# Tuning an antibody Fv against a Caulobacter MmcQ/YjbR protein

The binder covers a surface of strands and loops on the target, an MmcQ/YjbR family DNA-binding protein from Caulobacter. Arginines and acidic residues crowd this surface around a small hydrophobic patch. All structures and binding effects here are computed rather than measured, and may be mistaken.

Target sequence: MTPEAFRKLVLSFPRAREREVLGTREYRVRDRAFATWGWPQDGWITVKVPASEQEAFIRRYAACQSIPGRPGVMRLYLADVEENDIRPVVDAAWKLAVALD

Starting design: VH: DVQLQESGPSLVKPSQTLSLTCSVTGDSSTLSYYSWIRKFPGNRLEYMGYVSSSGETYYNPSLKSRISITRDTSKNQYYLDLNSVTTEDTATYYCANSGAGYWGQGTLVTVSA VL: DIVLTQSPATLSVTPGNSVSLSCRASQSIDDKLHWYQQKSHESPRLLIKAVAYRESGIPSRFSGSGSGTDFTLSINSVETEDFGMYFCQQSRSDPFTFGGGTKLEIK

This is the structural model for those sequences.
Amino acid sequence: MTPEAFRKLVLSFPRAREREVLGTREYRVRDRAFATWGWPQDGWITVKVPASEQEAFIRRYAACQSIPGRPGVMRLYLADVEENDIRPVVDAAWKLAVALD
Amino acid sequence: DVQLQESGPSLVKPSQTLSLTCSVTGDSSTLSYYSWIRKFPGNRLEYMGYVSSSGETYYNPSLKSRISITRDTSKNQYYLDLNSVTTEDTATYYCANSGAGYWGQGTLVTVSA
Amino acid sequence: DIVLTQSPATLSVTPGNSVSLSCRASQSIDDKLHWYQQKSHESPRLLIKAVAYRESGIPSRFSGSGSGTDFTLSINSVETEDFGMYFCQQSRSDPFTFGGGTKLEIK
Repeated sequence: MTPEAFRKLVLSFPRAREREVLGTREYRVRDRAFATWGWPQDGWITVKVPASEQEAFIRRYAACQSIPGRPGVMRLYLADVEENDIRPVVDAAWKLAVALD
Repeated sequence: DVQLQESGPSLVKPSQTLSLTCSVTGDSSTLSYYSWIRKFPGNRLEYMGYVSSSGETYYNPSLKSRISITRDTSKNQYYLDLNSVTTEDTATYYCANSGAGYWGQGTLVTVSA
Repeated sequence: DIVLTQSPATLSVTPGNSVSLSCRASQSIDDKLHWYQQKSHESPRLLIKAVAYRESGIPSRFSGSGSGTDFTLSINSVETEDFGMYFCQQSRSDPFTFGGGTKLEIK
């Protein structure tokens, strides 16, 4: 999916806000970032889900990769991702950010 | 590579408006934010604010009634206006590309009668 | 505002020795801590973002560690080009804030 489609998807969640930090777009609920675009470089996204749900997402979606040392954080190459596949992952991340905020 | 250069007056009188320009070359990213940061005598840094590629602004609350950050999309230039300056606004002013963490060369502005 | 306290204010070192620079946050900033270098007569330069991720072209003798409130920049085998000012910066909450800096100078 395109960066613009991803942006629209993420900002469709209640209270989601966009913030640029050092080459990345961070998507936050207040001070809790739940998704990014551009980390570690252009074309990549990250999504932070509960660590207990991470393995299930990795098994279900081949595009989801873990990041060593960052439990619950998954990275994906956005060009390889379809909206219907990523929406449940983004929803889980947004729910976590709302619960922790 | 992105290059940034600050320009404007080096001396401003108290109560006047400090106006600076950041000229940017080599930036092909639509995601870049442009920030103004100042360094006071004694090496203290203050983040003043930014303007996004979409024209959204953020201003440090300590400056919010005095600061304006604007852009000219046709010239790829970014502007700082700081109103009602005092001698405490004497600093080196930098513009920075938030996306790459690159800073301009900086320009020293002295506020003095 | 989140206050970043850097220590020591000045650190004198003989080239070839290793040093650690401290940055402490007034509240948890997760991994949103970045390190900059500013050499004499130069602009600040990003060294390390998100605690431990070195920018392209930064030598491996620079490393970062920490989380939450306590962060460290380590320089193994300091070289003469490393002398200058080092600043930490947080991006967890607006406004972004900087530490007061550590001056690294030749002993």

Numbering is sequential along each chain. Each variant is built on and compared with the current lead, initially the starting design.

## 1. VH Ser98 to Arg

VH Ser98, in CDR-H3, makes backbone hydrogen bonds with the target's Leu22 and Gly23. What does arginine do here?

Prediction: The variant ranks lower, with no reliable binding arrangement. A long, charged side chain may not fit where the backbones meet.

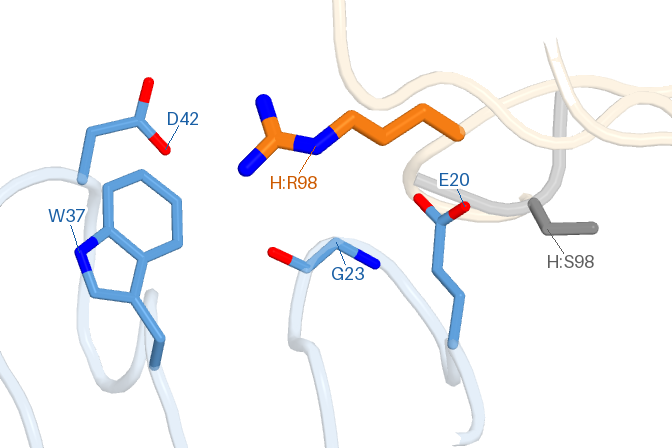
VH Ser98 to Arg near target Glu20, Gly23, Trp37 and Asp42, with the old side chain gray, the new one orange and target residues blue. Dashes in these pictures mark polar contacts in a single prediction; the text follows the consensus of the predictions, so the two can differ.

## 2. VL Ser91 to Glu

VL Ser91, in CDR-L3, rests against target Val21, and its backbone hydrogen-bonds to target Arg28. How does glutamate fare?

Prediction: It ranks lower, and the Fv's placement becomes uncertain. Added bulk or charge beside the valine could be responsible.

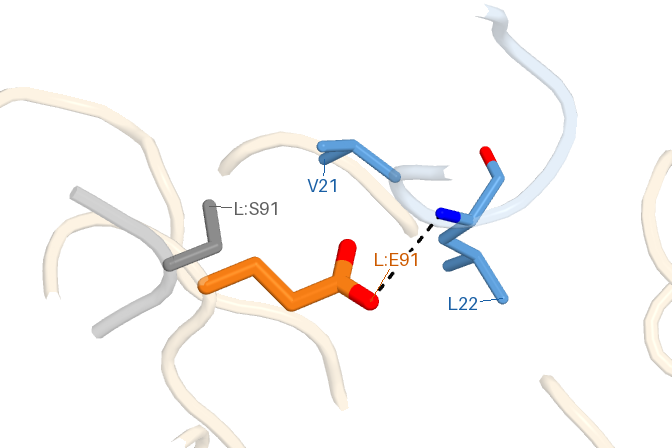
VL Ser91 to Glu beside target Val21 and Leu22.

## 3. VL Ser91 to Asn

What if the same serine, against target Val21, becomes a neutral asparagine?

Prediction: This too ranks lower, without a dependable model of the complex. Charge cannot explain both results, so space is probably tight.

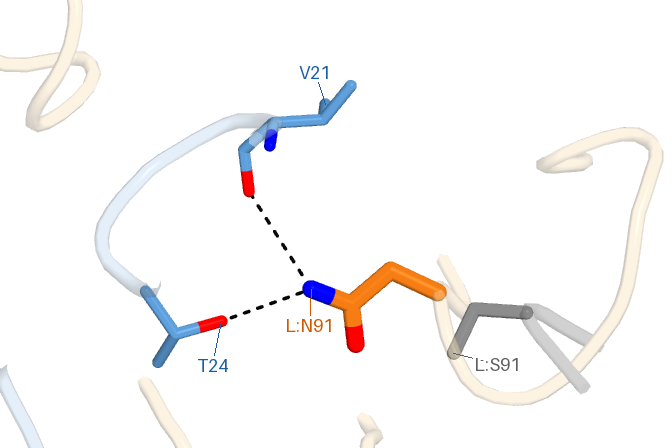
VL Ser91 to Asn beside target Val21 and Thr24.

## 4. VL Asp94 to Gln

VL Asp94, in CDR-L3, forms a salt bridge with target Arg19. Can glutamine stand in?

Prediction: The design ranks lower and has no convincing placement. A neutral amide cannot form the salt bridge, which likely matters.

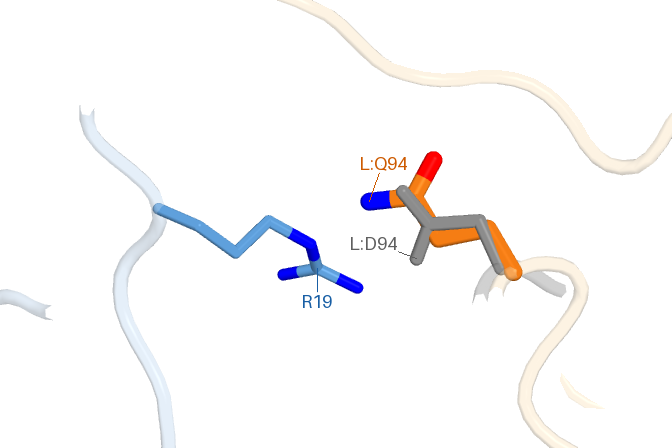
VL Asp94 to Gln with target Arg19.

## 5. VL Ser93 to Tyr

VL Ser93 hydrogen-bonds to the target's Asp31. What happens with tyrosine's larger hydroxyl-bearing side chain?

Prediction: Tyrosine ranks lower, leaving the docking in doubt. Its hydroxyl may extend too far to replace serine's.

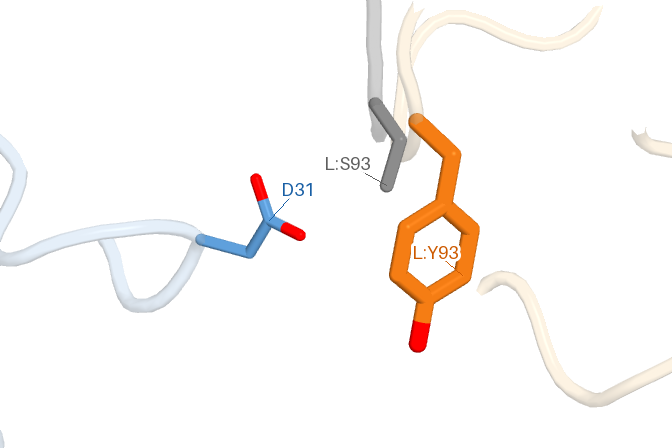
VL Ser93 to Tyr with target Asp31.

## 6. VH Gly99 to Trp and VL Phe96 to His

VH Gly99 grazes target Glu20, Leu22 and Gly23, while VL Phe96 lies against target Arg19. How do the paired substitutions perform?

Prediction: Together they rank lower, and no trustworthy complex emerges. Tryptophan may crowd the interface, or histidine may cover the arginine less well; the effects cannot be separated.

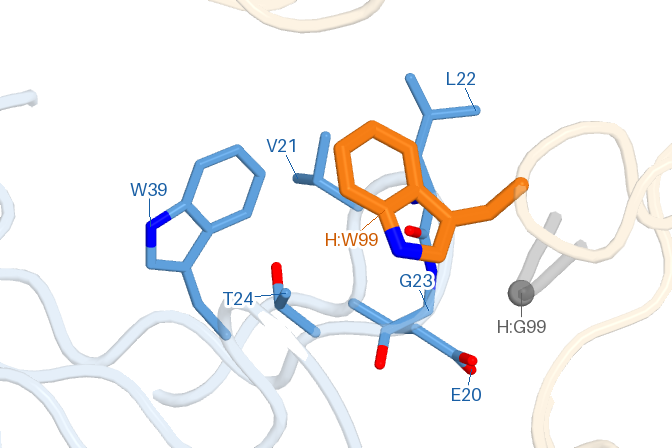
VH Gly99 to Trp near target Glu20 through Thr24 and Trp39.

## 7. VH Ser53 to Tyr

VH Ser53, in CDR-H2, has no consistent contact with the target. What does tyrosine change?

Prediction: The variant ranks higher and becomes the current lead. The tyrosine hydrogen-bonds to target Arg7 and Glu18 and packs against Arg7, apparently spanning a gap that serine cannot. VH Leu31, Tyr33 and Gly99 also gain hydrogen bonds, although VH Ser98 loses its bond to target Gly23 and Leu31 its packing on target Arg25.

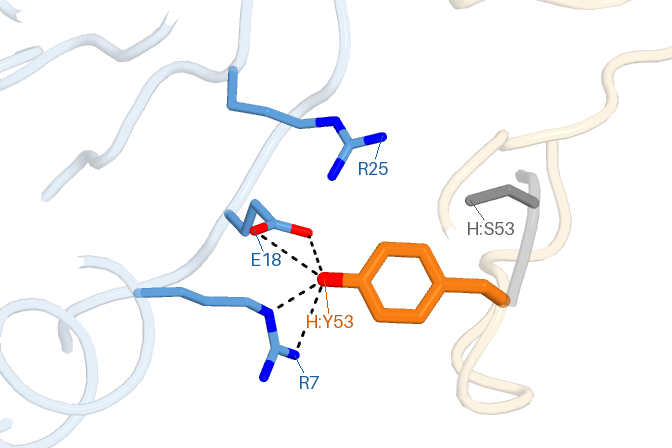
VH Ser53 to Tyr with target Arg7, Glu18 and Arg25.

## 8. VH Ser32 to Val and VL Asp31 to Thr

VH Ser32, in CDR-H1, only brushes target Glu20 and Arg25. VL Asp31, in CDR-L1, forms a salt bridge with target Arg70. What follows from replacing both?

Prediction: The pair ranks far lower, with no reliable docking. Losing the salt bridge is a plausible cause, but valine could also disturb CDR-H1.

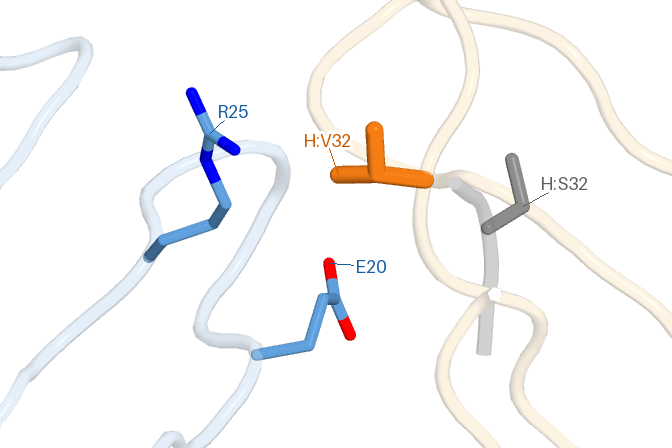
VH Ser32 to Val near target Glu20 and Arg25.

## 9. VH Gly99 to Met

The backbone of VH Gly99 now hydrogen-bonds to target Glu20 and Gly23. How does methionine compare?

Prediction: It ranks about level, so the current lead stays. Methionine packs against target Arg19, Glu20 and Val21, and VH Glu56 gains a salt bridge with target Arg17. Glycine's hydrogen bonds disappear, as does the one from VH Tyr33 to target Glu18. There seems to be room here, but gains and losses roughly cancel.

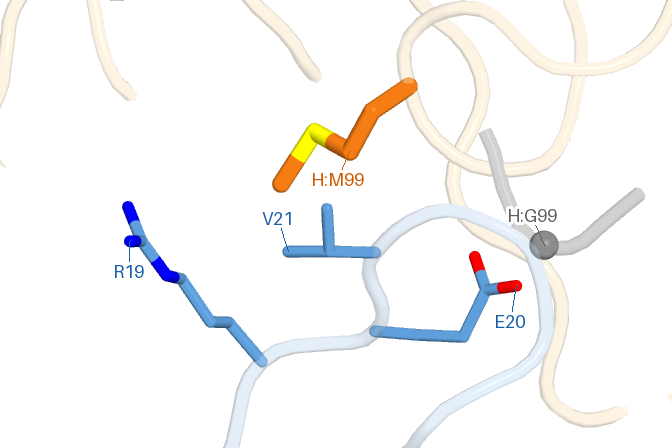
VH Gly99 to Met with target Arg19, Glu20 and Val21.

## 10. VH Gly99 to Ser and VL Arg92 to Lys

VH Gly99 offers only backbone bonds. VL Arg92 hydrogen-bonds through its backbone to target Arg28, bonds to the backbone of target Asp31, and sits near the like-charged target Arg32. What do serine and lysine bring?

Prediction: This combination ranks higher, and both substitutions join the current lead. The serine hydrogen-bonds to target Arg19 and Glu20, while VH Ser98 gains a bond to Glu20 and packing on target Leu22. The lysine keeps the Arg28 bond and rests on target Asp31, still near Arg32. The richer polar network may explain the gain, but neither substitution is tested alone.

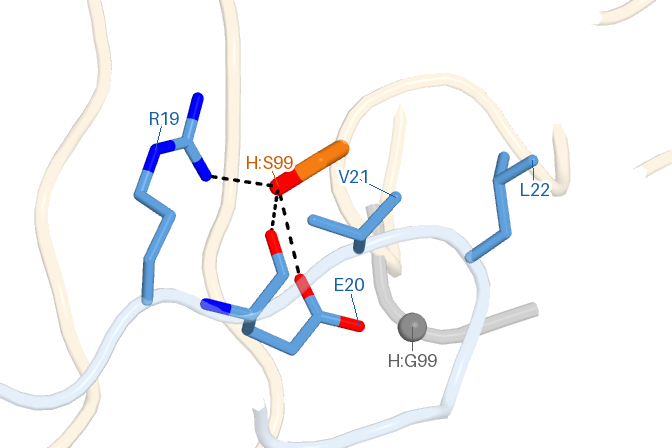
VH Gly99 to Ser beside target Arg19 through Leu22.

## 11. VH Gly101 to Leu

VH Gly101, in CDR-H3, makes glancing contact with target Leu22. How does a hydrophobic partner for that leucine fare?

Prediction: The variant ranks far lower, and its position on the target is unresolved. The loop may need glycine's small size or backbone freedom.

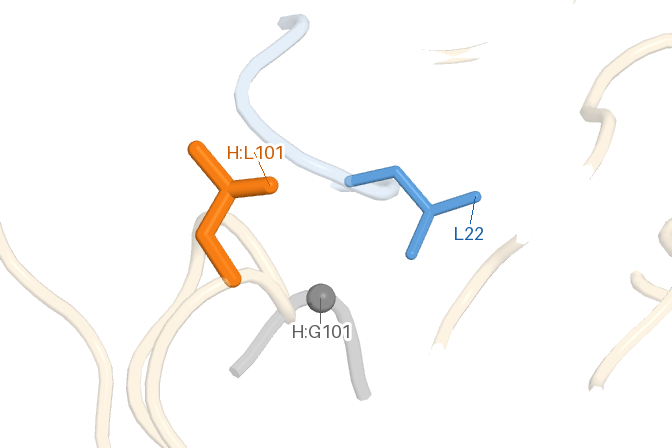
VH Gly101 to Leu with target Leu22.

## 12. VH Tyr53 to Asn and VH Ser98 to His

VH Tyr53 hydrogen-bonds to target Arg7 and Glu18. VH Ser98 bonds to target Glu20 and the backbone of target Leu22, also packing on that leucine. Can asparagine and histidine fill these roles?

Prediction: They rank far lower. Asparagine makes no lasting contact, and histidine retains only the backbone bond. VL Lys92 and Ser93 also lose hydrogen bonds. Both substitutions give up side-chain contacts, so either may contribute.

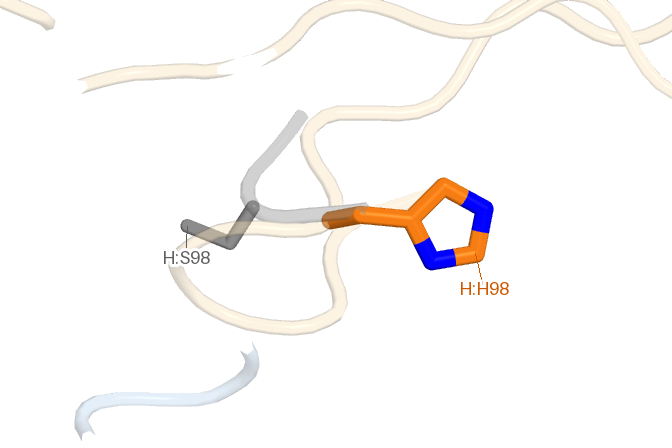
Close-up of VH Ser98 to His, with no target residue near enough to draw.

## 13. VH Leu31 to Phe and VH Tyr33 to Gly

In CDR-H1, the backbone of Leu31 hydrogen-bonds to target Arg25, while Tyr33 bonds to target Glu18 and lies against target Glu20. What happens when one grows and the other shrinks?

Prediction: The result ranks lower. Phenylalanine merely skims Glu20 and Arg25, glycine makes only a backbone bond to Glu20, and VH Ser98 loses its side-chain contacts. Removing the tyrosine may be costly, though phenylalanine could share the responsibility.

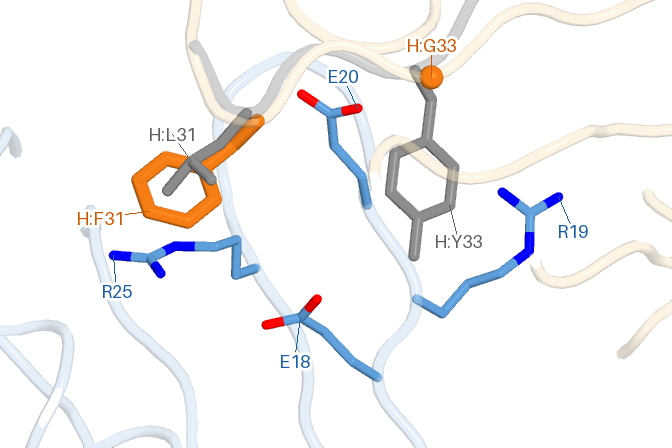
VH Leu31 to Phe and Tyr33 to Gly near target Glu18, Arg19, Glu20 and Arg25.

## 14. VH Tyr33 to Ile

What if VH Tyr33, with its contacts to target Glu18 and Glu20, alone becomes isoleucine?

Prediction: Isoleucine ranks far lower and yields no credible complex. Like glycine, it lacks the ring and hydroxyl, and its branched, nonpolar shape may suit these acidic neighbours poorly.

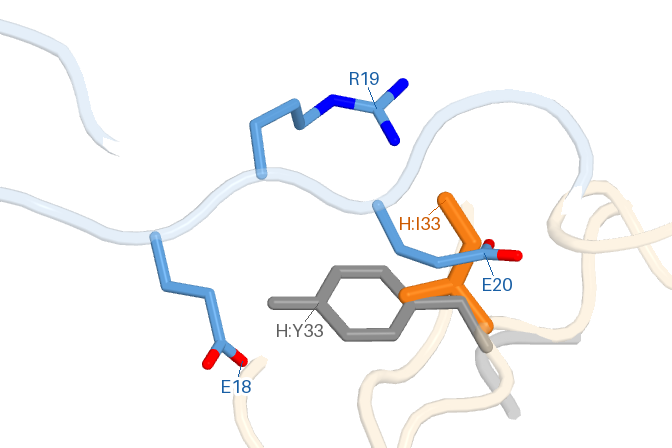
VH Tyr33 to Ile with target Glu18, Arg19 and Glu20.

## 15. VH Leu31 to Lys

VH Leu31 reaches target Arg25 through a backbone hydrogen bond. How does lysine do here?

Prediction: Lysine ranks higher and enters the current lead. It packs against Arg25 in place of that bond. With two positive residues together and no new salt bridge, the contacts do not readily explain the gain.

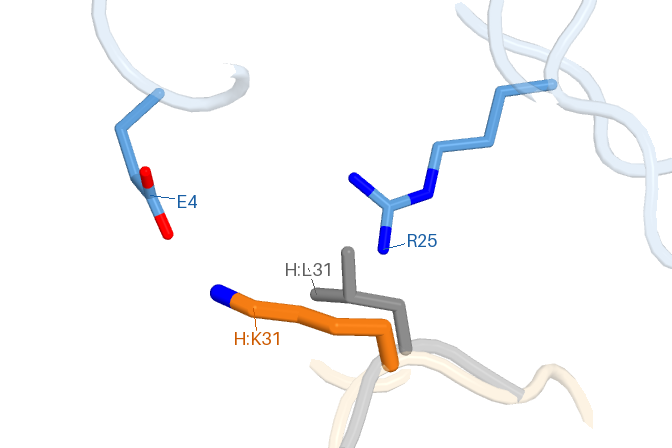
VH Leu31 to Lys with target Glu4 and Arg25.

## 16. VH Tyr53 to Ser and VL Lys92 to Gln

VH Tyr53 links target Arg7 and Glu18, while VL Lys92 bonds through its backbone to target Arg28 and rests on target Asp31. What do serine and glutamine do?

Prediction: The variant ranks far lower, and the Fv shifts on the target. Serine has no stable contact, and glutamine keeps only the backbone bond. VH Lys31, Tyr33 and Tyr47 lose contacts, although VL Asp30 gains a salt bridge with target Lys48. Variant 7 suggests that removing tyrosine explains part of the drop; glutamine's share is unknown.

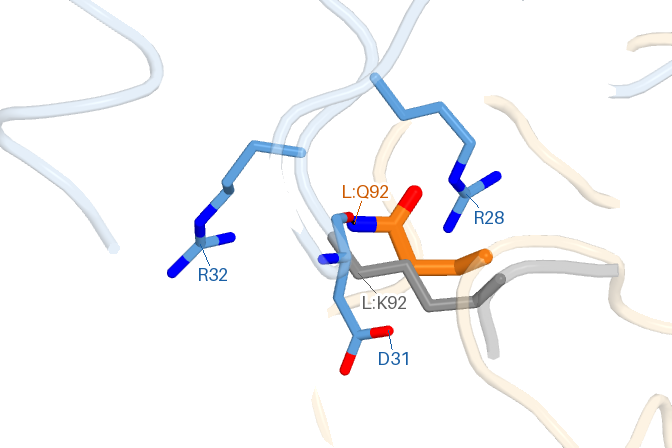
VL Lys92 to Gln with target Arg28, Asp31 and Arg32.

## What this target wants from a binder

The best design is variant 15, carrying VH Leu31 to Lys, Ser53 to Tyr and Gly99 to Ser, plus VL Arg92 to Lys. It ranks far higher than the start, with a confidently predicted interface.

Final design: VH: DVQLQESGPSLVKPSQTLSLTCSVTGDSSTKSYYSWIRKFPGNRLEYMGYVSYSGETYYNPSLKSRISITRDTSKNQYYLDLNSVTTEDTATYYCANSSAGYWGQGTLVTVSA VL: DIVLTQSPATLSVTPGNSVSLSCRASQSIDDKLHWYQQKSHESPRLLIKAVAYRESGIPSRFSGSGSGTDFTLSINSVETEDFGMYFCQQSKSDPFTFGGGTKLEIK

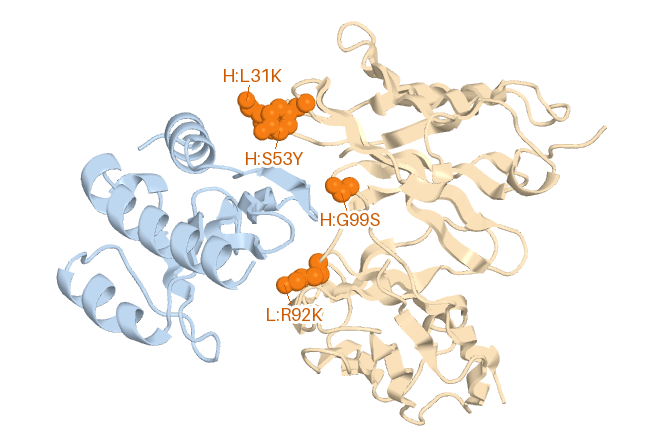
The final complex, with the target pale blue, the binder pale orange and side chains that differ from the start as orange spheres.

The predictions favor tyrosines at VH 33 and 53, reaching target Glu18 along with Glu20 and Arg7, respectively. They favor lysine at VH 31 and, as a pair, serine at VH 99 with lysine at VL 92. Small residues suit the close approaches: serine at VH 98, VL 91 and VL 93, and glycine at VH 101.

Target Arg19 is best left with its acidic partner, VL Asp94, and its aromatic neighbours, VH Tyr47, VH Tyr50 and VL Phe96. The modelled interface also retains salt bridges from VL Asp31 to target Arg70 and VL Lys32 to target Glu26. VL His34, Leu46 and Lys49 cover target Leu22, and VL Tyr53 packs against target Trp39.

The predictions argue against enlarging the small residues at those close approaches, neutralizing VL Asp94, or replacing the tyrosines at VH 33 and 53 with shorter side chains.